A binder has a mixed surface to solve at this site on a putative phosphoglycerate mutase from Pseudomonadota. Nonpolar side chains on helix, strand and loop lie among charged ones, and covering the former risks cutting the latter off from water without giving them a partner.

Target sequence: MTTPARTFYGLRHGATDWNREGRFQGRTDNPLNEDGLRQAHEAVDMLRGAGISRIVASPLARAARTAEIIAAAISVPLAIDDGIIEFDFGSFEGLPVRDLMIKHGVKSATGLVSILPADGESWDAMTKRSLACVSAWLDRHPGDDLLFVCHDAVMQGMANALCGSYFKNSHGTPFRYVREQAQWRVEQVVTSDRYSPSPPAT

The binder is a nanobody with this starting sequence: QVQLVESGGGLVQPGGSLRLSCAASGFTFSDYFMTWVRQAPGKGPEWIAVIGVEGIKFRTDSTKGRFTISRDNAKNTLYLQMTSLKPEDTALYYCAKFGIRGLRRPYRGPGTQVTVSS

The two are predicted to dock like this:
């Protein structure tokens, strides 16, 4: 059970067409759509003051492209690591999430994990590989503030393992996994407001 | 349909140079990171270098900086410039779309043989 040694940042990739359509998207390698590209550029503004010195991204196109946009804009090294690739949804890939939740009587994302097909990946296995990846990068770069550009399931798995809870994880919205002593919390990265963006609905 | 076609391989003496090319079609080349992978006889595949859409390059230590990946998005073409070639570089070289599925057809080409022999 690997626990990261210190605070790190996570970012869900920008949107794809399957995100807009509400489809299960794991290992299917969809590119960012127009909204996703805009969200990646907006994430740059949110991250400028955070002191990020290194970025690690999932190899999937949507995450790698989001990370490339940010790394170029803030002039930091970018690496790719399979350890933070999205959950393998198996036979659920491409299926409408809402329809399957209704069909199986599932009311929440937590309940969704219980109905995932055996031909994919286990939630525990994804969580373990994700935390191992993050921990290894933090240990190799002790002076760096690291951003991991990855996926909703990966970020939720880590949050549940470290903090005991899930959180609302919007595309292109950066979060900090804050370690204080032996305790963890996940918080949205707050930046100086040079725009007047719409406030969060919830 | 996705197609990747490699060219530019051949027989070369130690210390020589080659430039491999890969023509891509059937997908939006400019949306994807691309990679070169090699496979020597009796060995597993070994990815060598990756290039991002904006040209950020990633390499493994196995080539010790002798190989340079590049791309031309306008021509849907990926390149590998190889220099200071050694006998251990003898392998079948594949072009692939980067990702977990990059070593499987149709997301990789048939490859081009590089043979380094005196």
């Amino acid at each position: 059970m690997t626990t990261p040694a210190r605070t790190f940042y996570g970012l869900r990739h920008g949107a794809t067409d399957w995100n807009r359509e509400g489809r299960f998207q794991g290992r299917t390698d969809n590119p960012l759509n127009e909204d996703g590209l805009r969200q990646a550029h907006e994430a740059v503004d949110m991250l400028r003051g955070a002191g990020i010195s290194r970025i690690v991204a999932s190899p999937l196109a949507r995450a790698a492209r989001t990370a490339e946009i940010i790394a170029a804009a803030i002039s930091v090294p970018l690496a790719i690591d399979d350890g933070i690739i999205e959950f393998d949804f198996g036979s659920f890939e491409g299926l409408p999430v809402r329809d399957l939740m209704i069909k199986h009587g599932v009311k929440s994302a937590t309940g969704l994990v219980s109905i995932l097909p055996a031909d994919g990946e286990s939630w525990d296995a994804m969580t373990k590989r994700s935390l191992a990846c993050v921990s290894a990068w933090l240990d190799r770069h002790p002076g760096d503030d690291l951003l991991f550009v990855c996926h909703d399931a990966v970020m939720q798995g880590m949050a549940n393992a470290l903090c005991g809870s899930y959180f609302k994880n919007s595309h292109g919205t950066p979060f900090r996994y804050v370690r204080e002593q032996a305790q963890w919390r996940v918080e949205q990265v707050v930046t100086s407001d040079r725009y007047s963006p719409s406030p969060p609905a919830t | 349909q996705v197609q990747l076609v490699e060219s530019g391989g051949g027989l070369v003496q130690p210390g020589g140079s080659l430039r491999l090319s890969c023509a891509a079609s059937g997908f939006t080349f400019s949306d994807y990171f691309m990679t070169w992978v090699r496979q020597a006889p009796g060995k597993g595949p070994e990815w060598i270098a990756v290039i991002g859409v904006e040209g950020i390059k990633f390499r493994t230590d196995s080539t010790k900086g002798r190989f340079t990946i590049s791309r031309d998005n306008a021509k849907n073409t990926l390149y590998l410039q190889m220099t200071s070639l050694k006998p251990e570089d003898t392998a079948l070289y594949y072009c692939a779309k980067f990702g977990i599925r990059g070593l499987r057809r149709p997301y990789r080409g048939p490859g081009t043989q590089v043979t380094v022999s005196s």

All structures here are modeled, and every effect on binding is a computed estimate that no experiment has tested. Numbering runs sequentially along each chain, without an antibody scheme. Edits are always in the binder, whose binding loops are CDR1, CDR2 and CDR3. Each variant is made from, and compared with, the baseline: the best design so far. The starting design has no reliably modeled placement on the target.

What do F to N at position 33 and E to A at position 54 do to predicted affinity?

Prediction: They lower it. CDR1 loses an aromatic ring and CDR2 a negative charge, but neither design docks reliably, so no contact explains the drop.

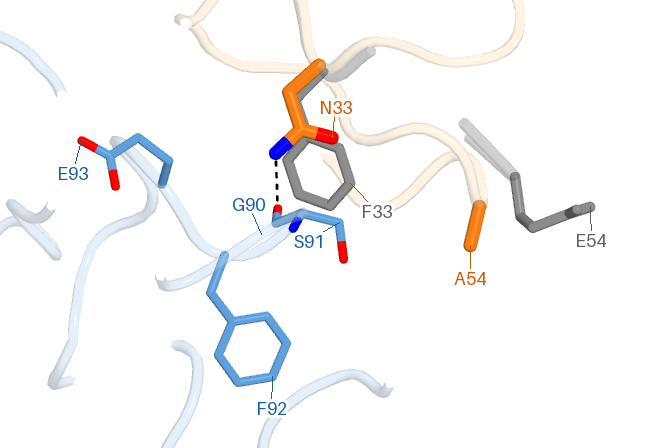
F to N at 33 and E to A at 54 near target G90, S91, F92 and E93, with the old binder laid onto the new pose (old side chains gray, new orange, target blue). Only one of the repeated predictions is pictured each time, with dashes for its possible hydrogen bonds; only those that persist from model to model count as bonds in the text.

How does modeled binding shift, if at all, with F to L at position 33 and I to W at position 56?

Prediction: It shifts downward. A smaller nonpolar side chain in CDR1 and a bulkier one in CDR2 leave the placement uncertain.

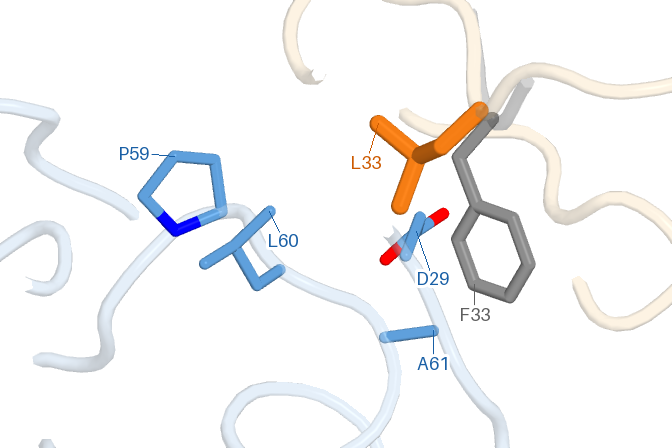
F to L at 33 near target D29, P59, L60 and A61, overlaid in the new pose.

Does the variant with G to H at position 55 and F to Y at position 98 show enhanced predicted affinity?

Prediction: No, diminished. CDR2 gives up a flexible glycine and CDR3 gains a hydroxyl, with no dependable structure to show why this hurts.

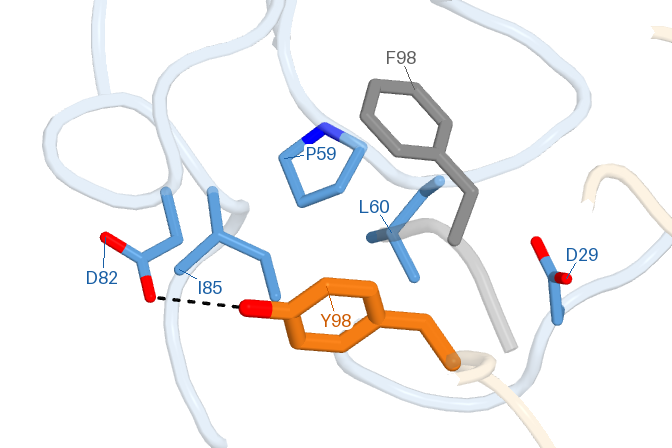
F to Y at 98 near target D29, P59 and L60, overlaid in the new pose.

Do V to K at position 53 and F to Y at position 98 strengthen the modeled hold on the target?

Prediction: No, it weakens. The same hydroxyl now accompanies a positive charge in CDR2, and the contacts remain unresolved. The starting design is still the baseline.

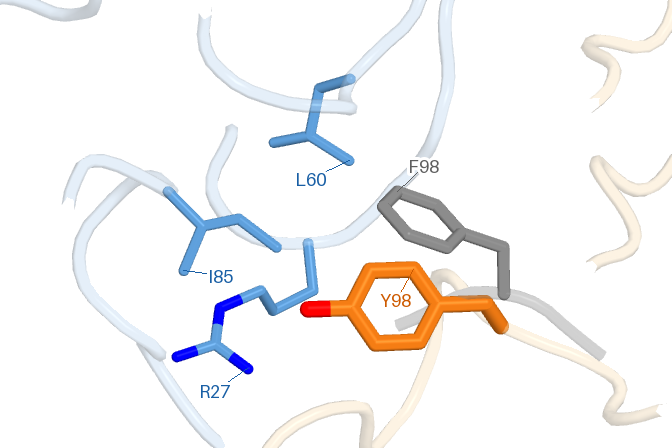
F to Y at 98 near target R27, L60 and I85, overlaid in the new pose.

If the binder carries F to I at position 98 and I to Y at position 100, is stronger binding expected?

Prediction: Yes, far stronger, and both edits enter the baseline. The nanobody now has a well-defined placement, with I98 of CDR3 against target P59 and Y100 against target R27. Isoleucine plausibly suits proline's nonpolar ring, while tyrosine offers arginine a flat face, though neither edit can take the credit alone.

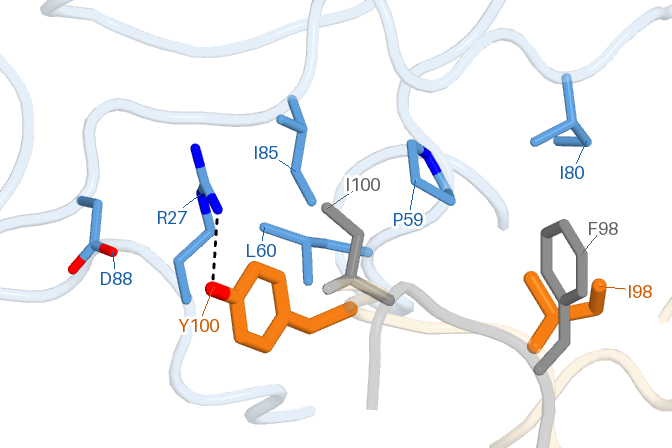
I to Y at 100 and F to I at 98 near target R27, P59, I80 and I85.

What do E to P at position 54 and G to S at position 99 do to computed affinity?

Prediction: They lower it sharply, and the placement becomes uncertain. In the baseline, binder E54 forms a salt bridge with target R65 and a backbone hydrogen bond to target E68. Proline has neither the charge nor a backbone NH. Binder G99 grazes target D29, P59 and L60, where serine may not fit.

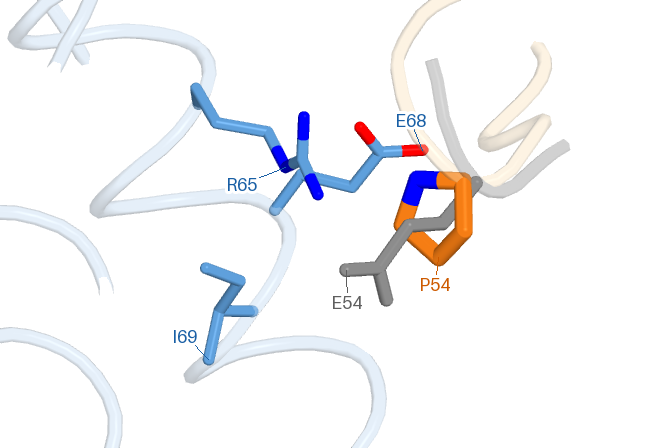
E to P at 54 near target R65, E68 and I69, overlaid in the earlier pose.

How does predicted binding shift with I to L at position 56 and R to G at position 101?

Prediction: It shifts upward, and both edits are kept. Like isoleucine, binder L56 rests against target E68 and L78 and makes a backbone hydrogen bond to E68. Position 101 in CDR3 only brushes target D82 either way. These unchanged contacts do not explain the gain.

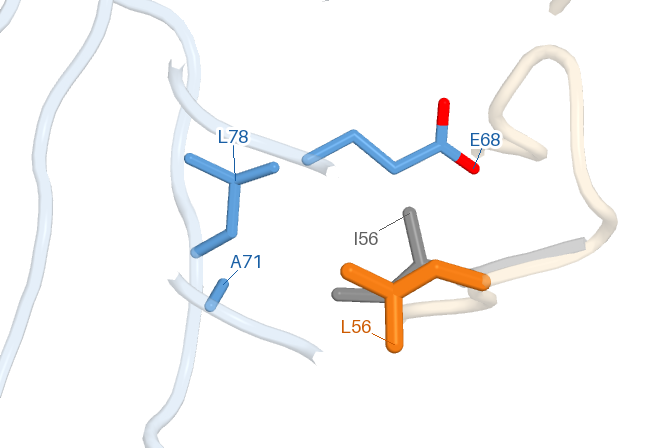
I to L at 56 near target E68, A71 and L78.

Does the variant with I to F at position 98 and R to P at position 104 show enhanced modeled affinity?

Prediction: No, greatly diminished. Binder F98 keeps target P59 and reaches I80, but binder F33 loses target L78 and I80, suggesting the rings compete for space. Proline at 104 also gives up a backbone hydrogen bond from CDR3 to target D82.

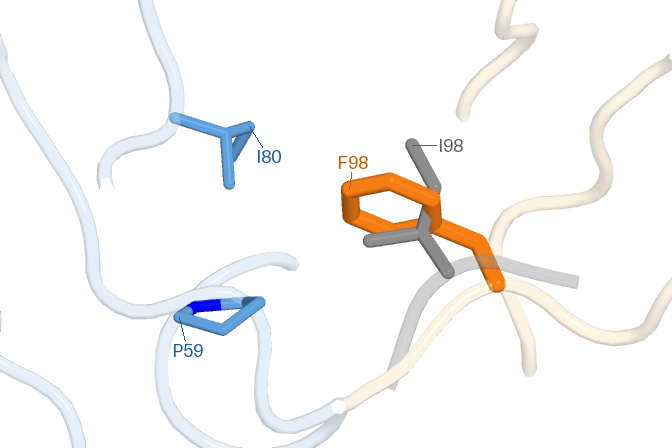
I to F at 98 near target P59 and I80.

Do G to I at position 99 and L to G at position 103 strengthen the predicted hold?

Prediction: No, it gets much weaker, and docking is no longer reliable. Binder L103 lies against target I80 in the baseline, with a backbone hydrogen bond to D82. Glycine removes that nonpolar side chain, while isoleucine at 99 may crowd the target's loops.

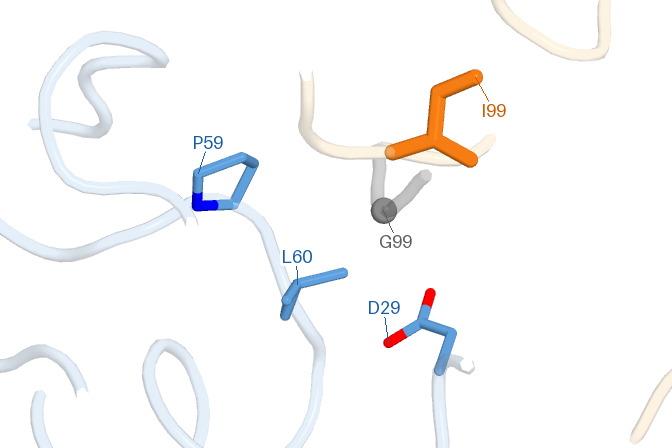
G to I at 99 near target D29, P59 and L60, overlaid in the earlier pose.

If the binder carries E to H at position 54 and G to R at position 102, is stronger binding expected?

Prediction: No, it weakens greatly, leaving no trustworthy placement. Histidine cannot replace glutamate's negative charge beside target R65. Arginine also adds bulk to CDR3 where glycine just skims target P59 and D82. Either edit could be responsible.

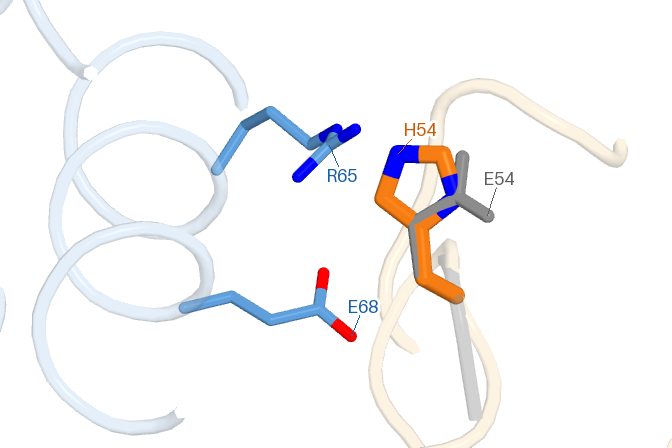
E to H at 54 near target R65 and E68, overlaid in the earlier pose.

What do D to I at position 31 and G to V at position 99 do to predicted affinity?

Prediction: They lower it steeply, and the model cannot place the binder securely. The baseline's D31, in CDR1, sits against target P31. Disturbing that contact may matter, as may forcing a branched side chain into CDR3 at 99.

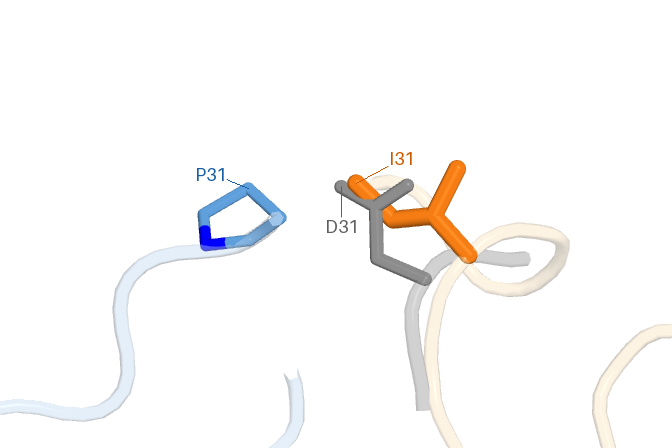
D to I at 31 near target P31.

How does computed binding shift with F to K at position 33 and F to I at position 58?

Prediction: It shifts far downward, with no dependable placement. In the baseline, binder F33 spans target A64, E68, L78 and I80, and F58 of CDR2 shares the last two. Lysine probably suits this largely nonpolar patch poorly, despite the nearby glutamate, although its effect is not isolated.

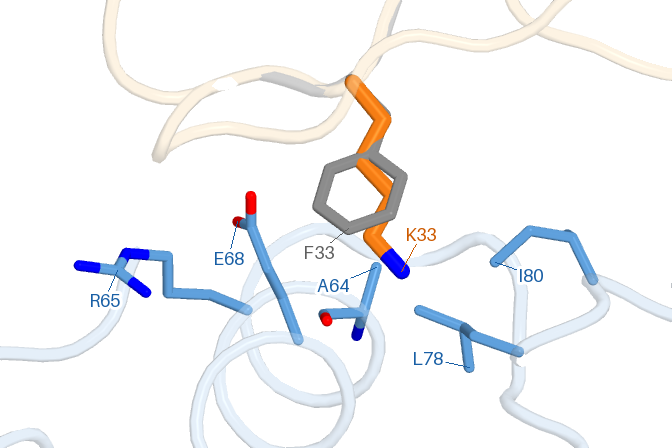
F to K at 33 near target A64, E68, L78 and I80, overlaid in the earlier pose.

Does the variant with F to M at position 33 and R to Y at position 104 show enhanced predicted affinity?

Prediction: No, much diminished, and its contacts cannot be read reliably. Methionine is nonpolar but lacks phenylalanine's broad, rigid face. Tyrosine may separately unsettle the stretch of CDR3 that hydrogen bonds to target D82.

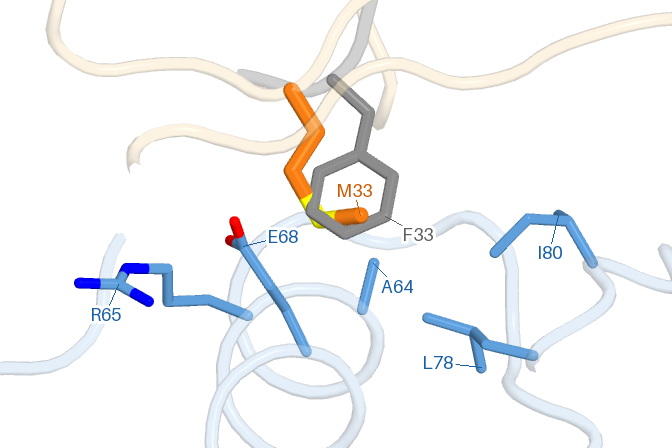
F to M at 33 near target A64, E68, L78 and I80.

Do F to W at position 33 and F to L at position 58 strengthen the modeled hold?

Prediction: No, it weakens. Binder W33 keeps phenylalanine's partners and adds a hydrogen bond to target E68, while binder E54 gains target I69. However, binder L58 loses target I80 and only grazes L78. The added contacts apparently fail to make up for the thinner packing.

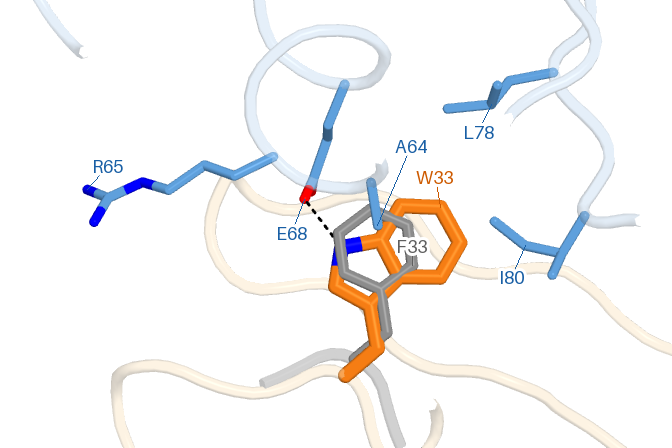
F to W at 33 near target A64, E68, L78 and I80.

If the binder carries F to L at position 33 and G to P at position 99, is stronger binding expected?

Prediction: No, it weakens substantially. Binder L33 meets target A64 and R65 but misses E68, L78 and I80. Binder P99 brushes only target P59 and may constrain CDR3. Although binder Y32 gains target P31, binder L56 loses its backbone hydrogen bond to target E68.

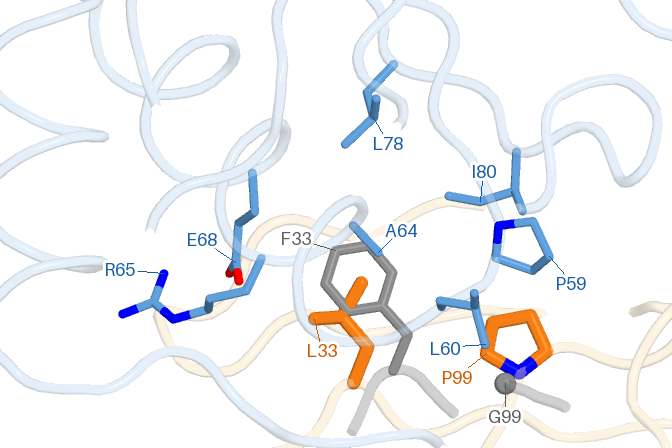
F to L at 33 and G to P at 99 near target P59, A64, R65 and L78.

What do F to L at position 58 and G to M at position 102 do to predicted affinity?

Prediction: They raise it, and both join the baseline. Binder L58 covers target L78 and I80 and adds A79. Binder M102 gives up glycine's glancing contacts and finds no lasting partner, yet binder Y100 gains target I85, perhaps through a reshaped CDR3. Leucine at 58 packs more fully here than alongside W33, so its fit seems to depend on its neighbors.

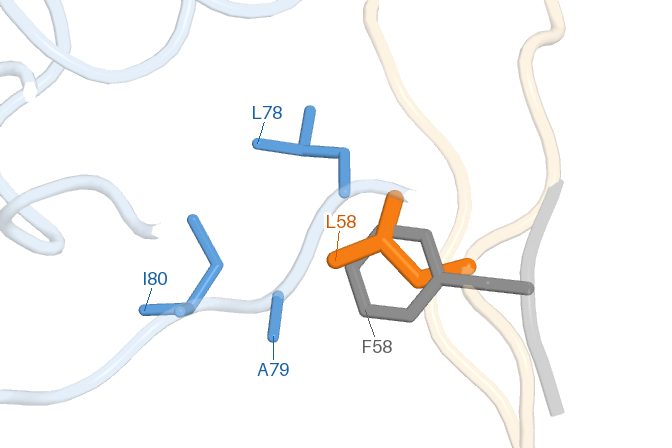
F to L at 58 near target L78, A79 and I80.

How does modeled binding shift with F to L at position 33 and V to T at position 53?

Prediction: It shifts far downward. Binder T53 keeps valine's packing against target R65 and backbone bond to E68, adding hydrogen bonds to both. Binder L56 and I98 gain target A72 and I80, respectively. But binder L33 retains only target A64, binder D31 leaves target P31, and binder L56 leaves target E68. These losses seem to outweigh the gains.

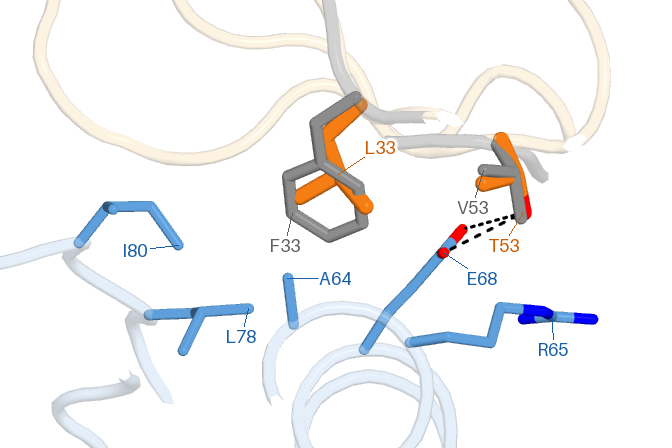
F to L at 33 and V to T at 53 near target A64, R65, E68 and L78.

The best design overall carries L56, L58, I98, Y100, G101 and M102. Its interface is confidently modeled, and it is predicted to bind far better than the start.

Final sequence: QVQLVESGGGLVQPGGSLRLSCAASGFTFSDYFMTWVRQAPGKGPEWIAVIGVEGLKLRTDSTKGRFTISRDNAKNTLYLQMTSLKPEDTALYYCAKIGYGMLRRPYRGPGTQVTVSS

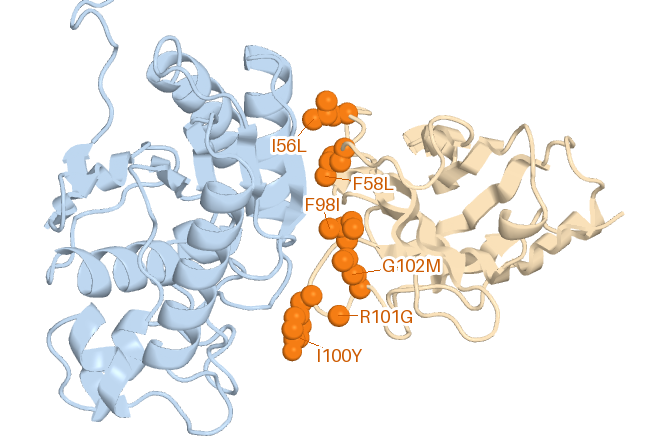
The whole final complex, with the target pale blue, the binder pale orange and side chains that differ from the start as orange spheres.

The predictions favor a binder that covers the target's nonpolar patch around A64, L78 and I80, using phenylalanine at 33 supported by leucines at 56 and 58. In CDR3, they favor an aliphatic I98 against target P59 together with an aromatic Y100 against target R27 and I85.

The favored design also gives the target's charges partners. Binder E54 pairs with target R65, binder K97 pairs with target D29, and the CDR2 backbone at 53, 54 and 56 bonds to target E68. In CDR1, D31 rests on target P31 and Y32 bonds to the backbone of target D29.

Because the edits come in pairs, lessons about single positions are inferences. Within that limit, the predictions favor leaving binder F33, E54, G99 and R104 alone, since every variant replacing one fares worse, and they discourage trading nonpolar coverage for extra hydrogen bonds.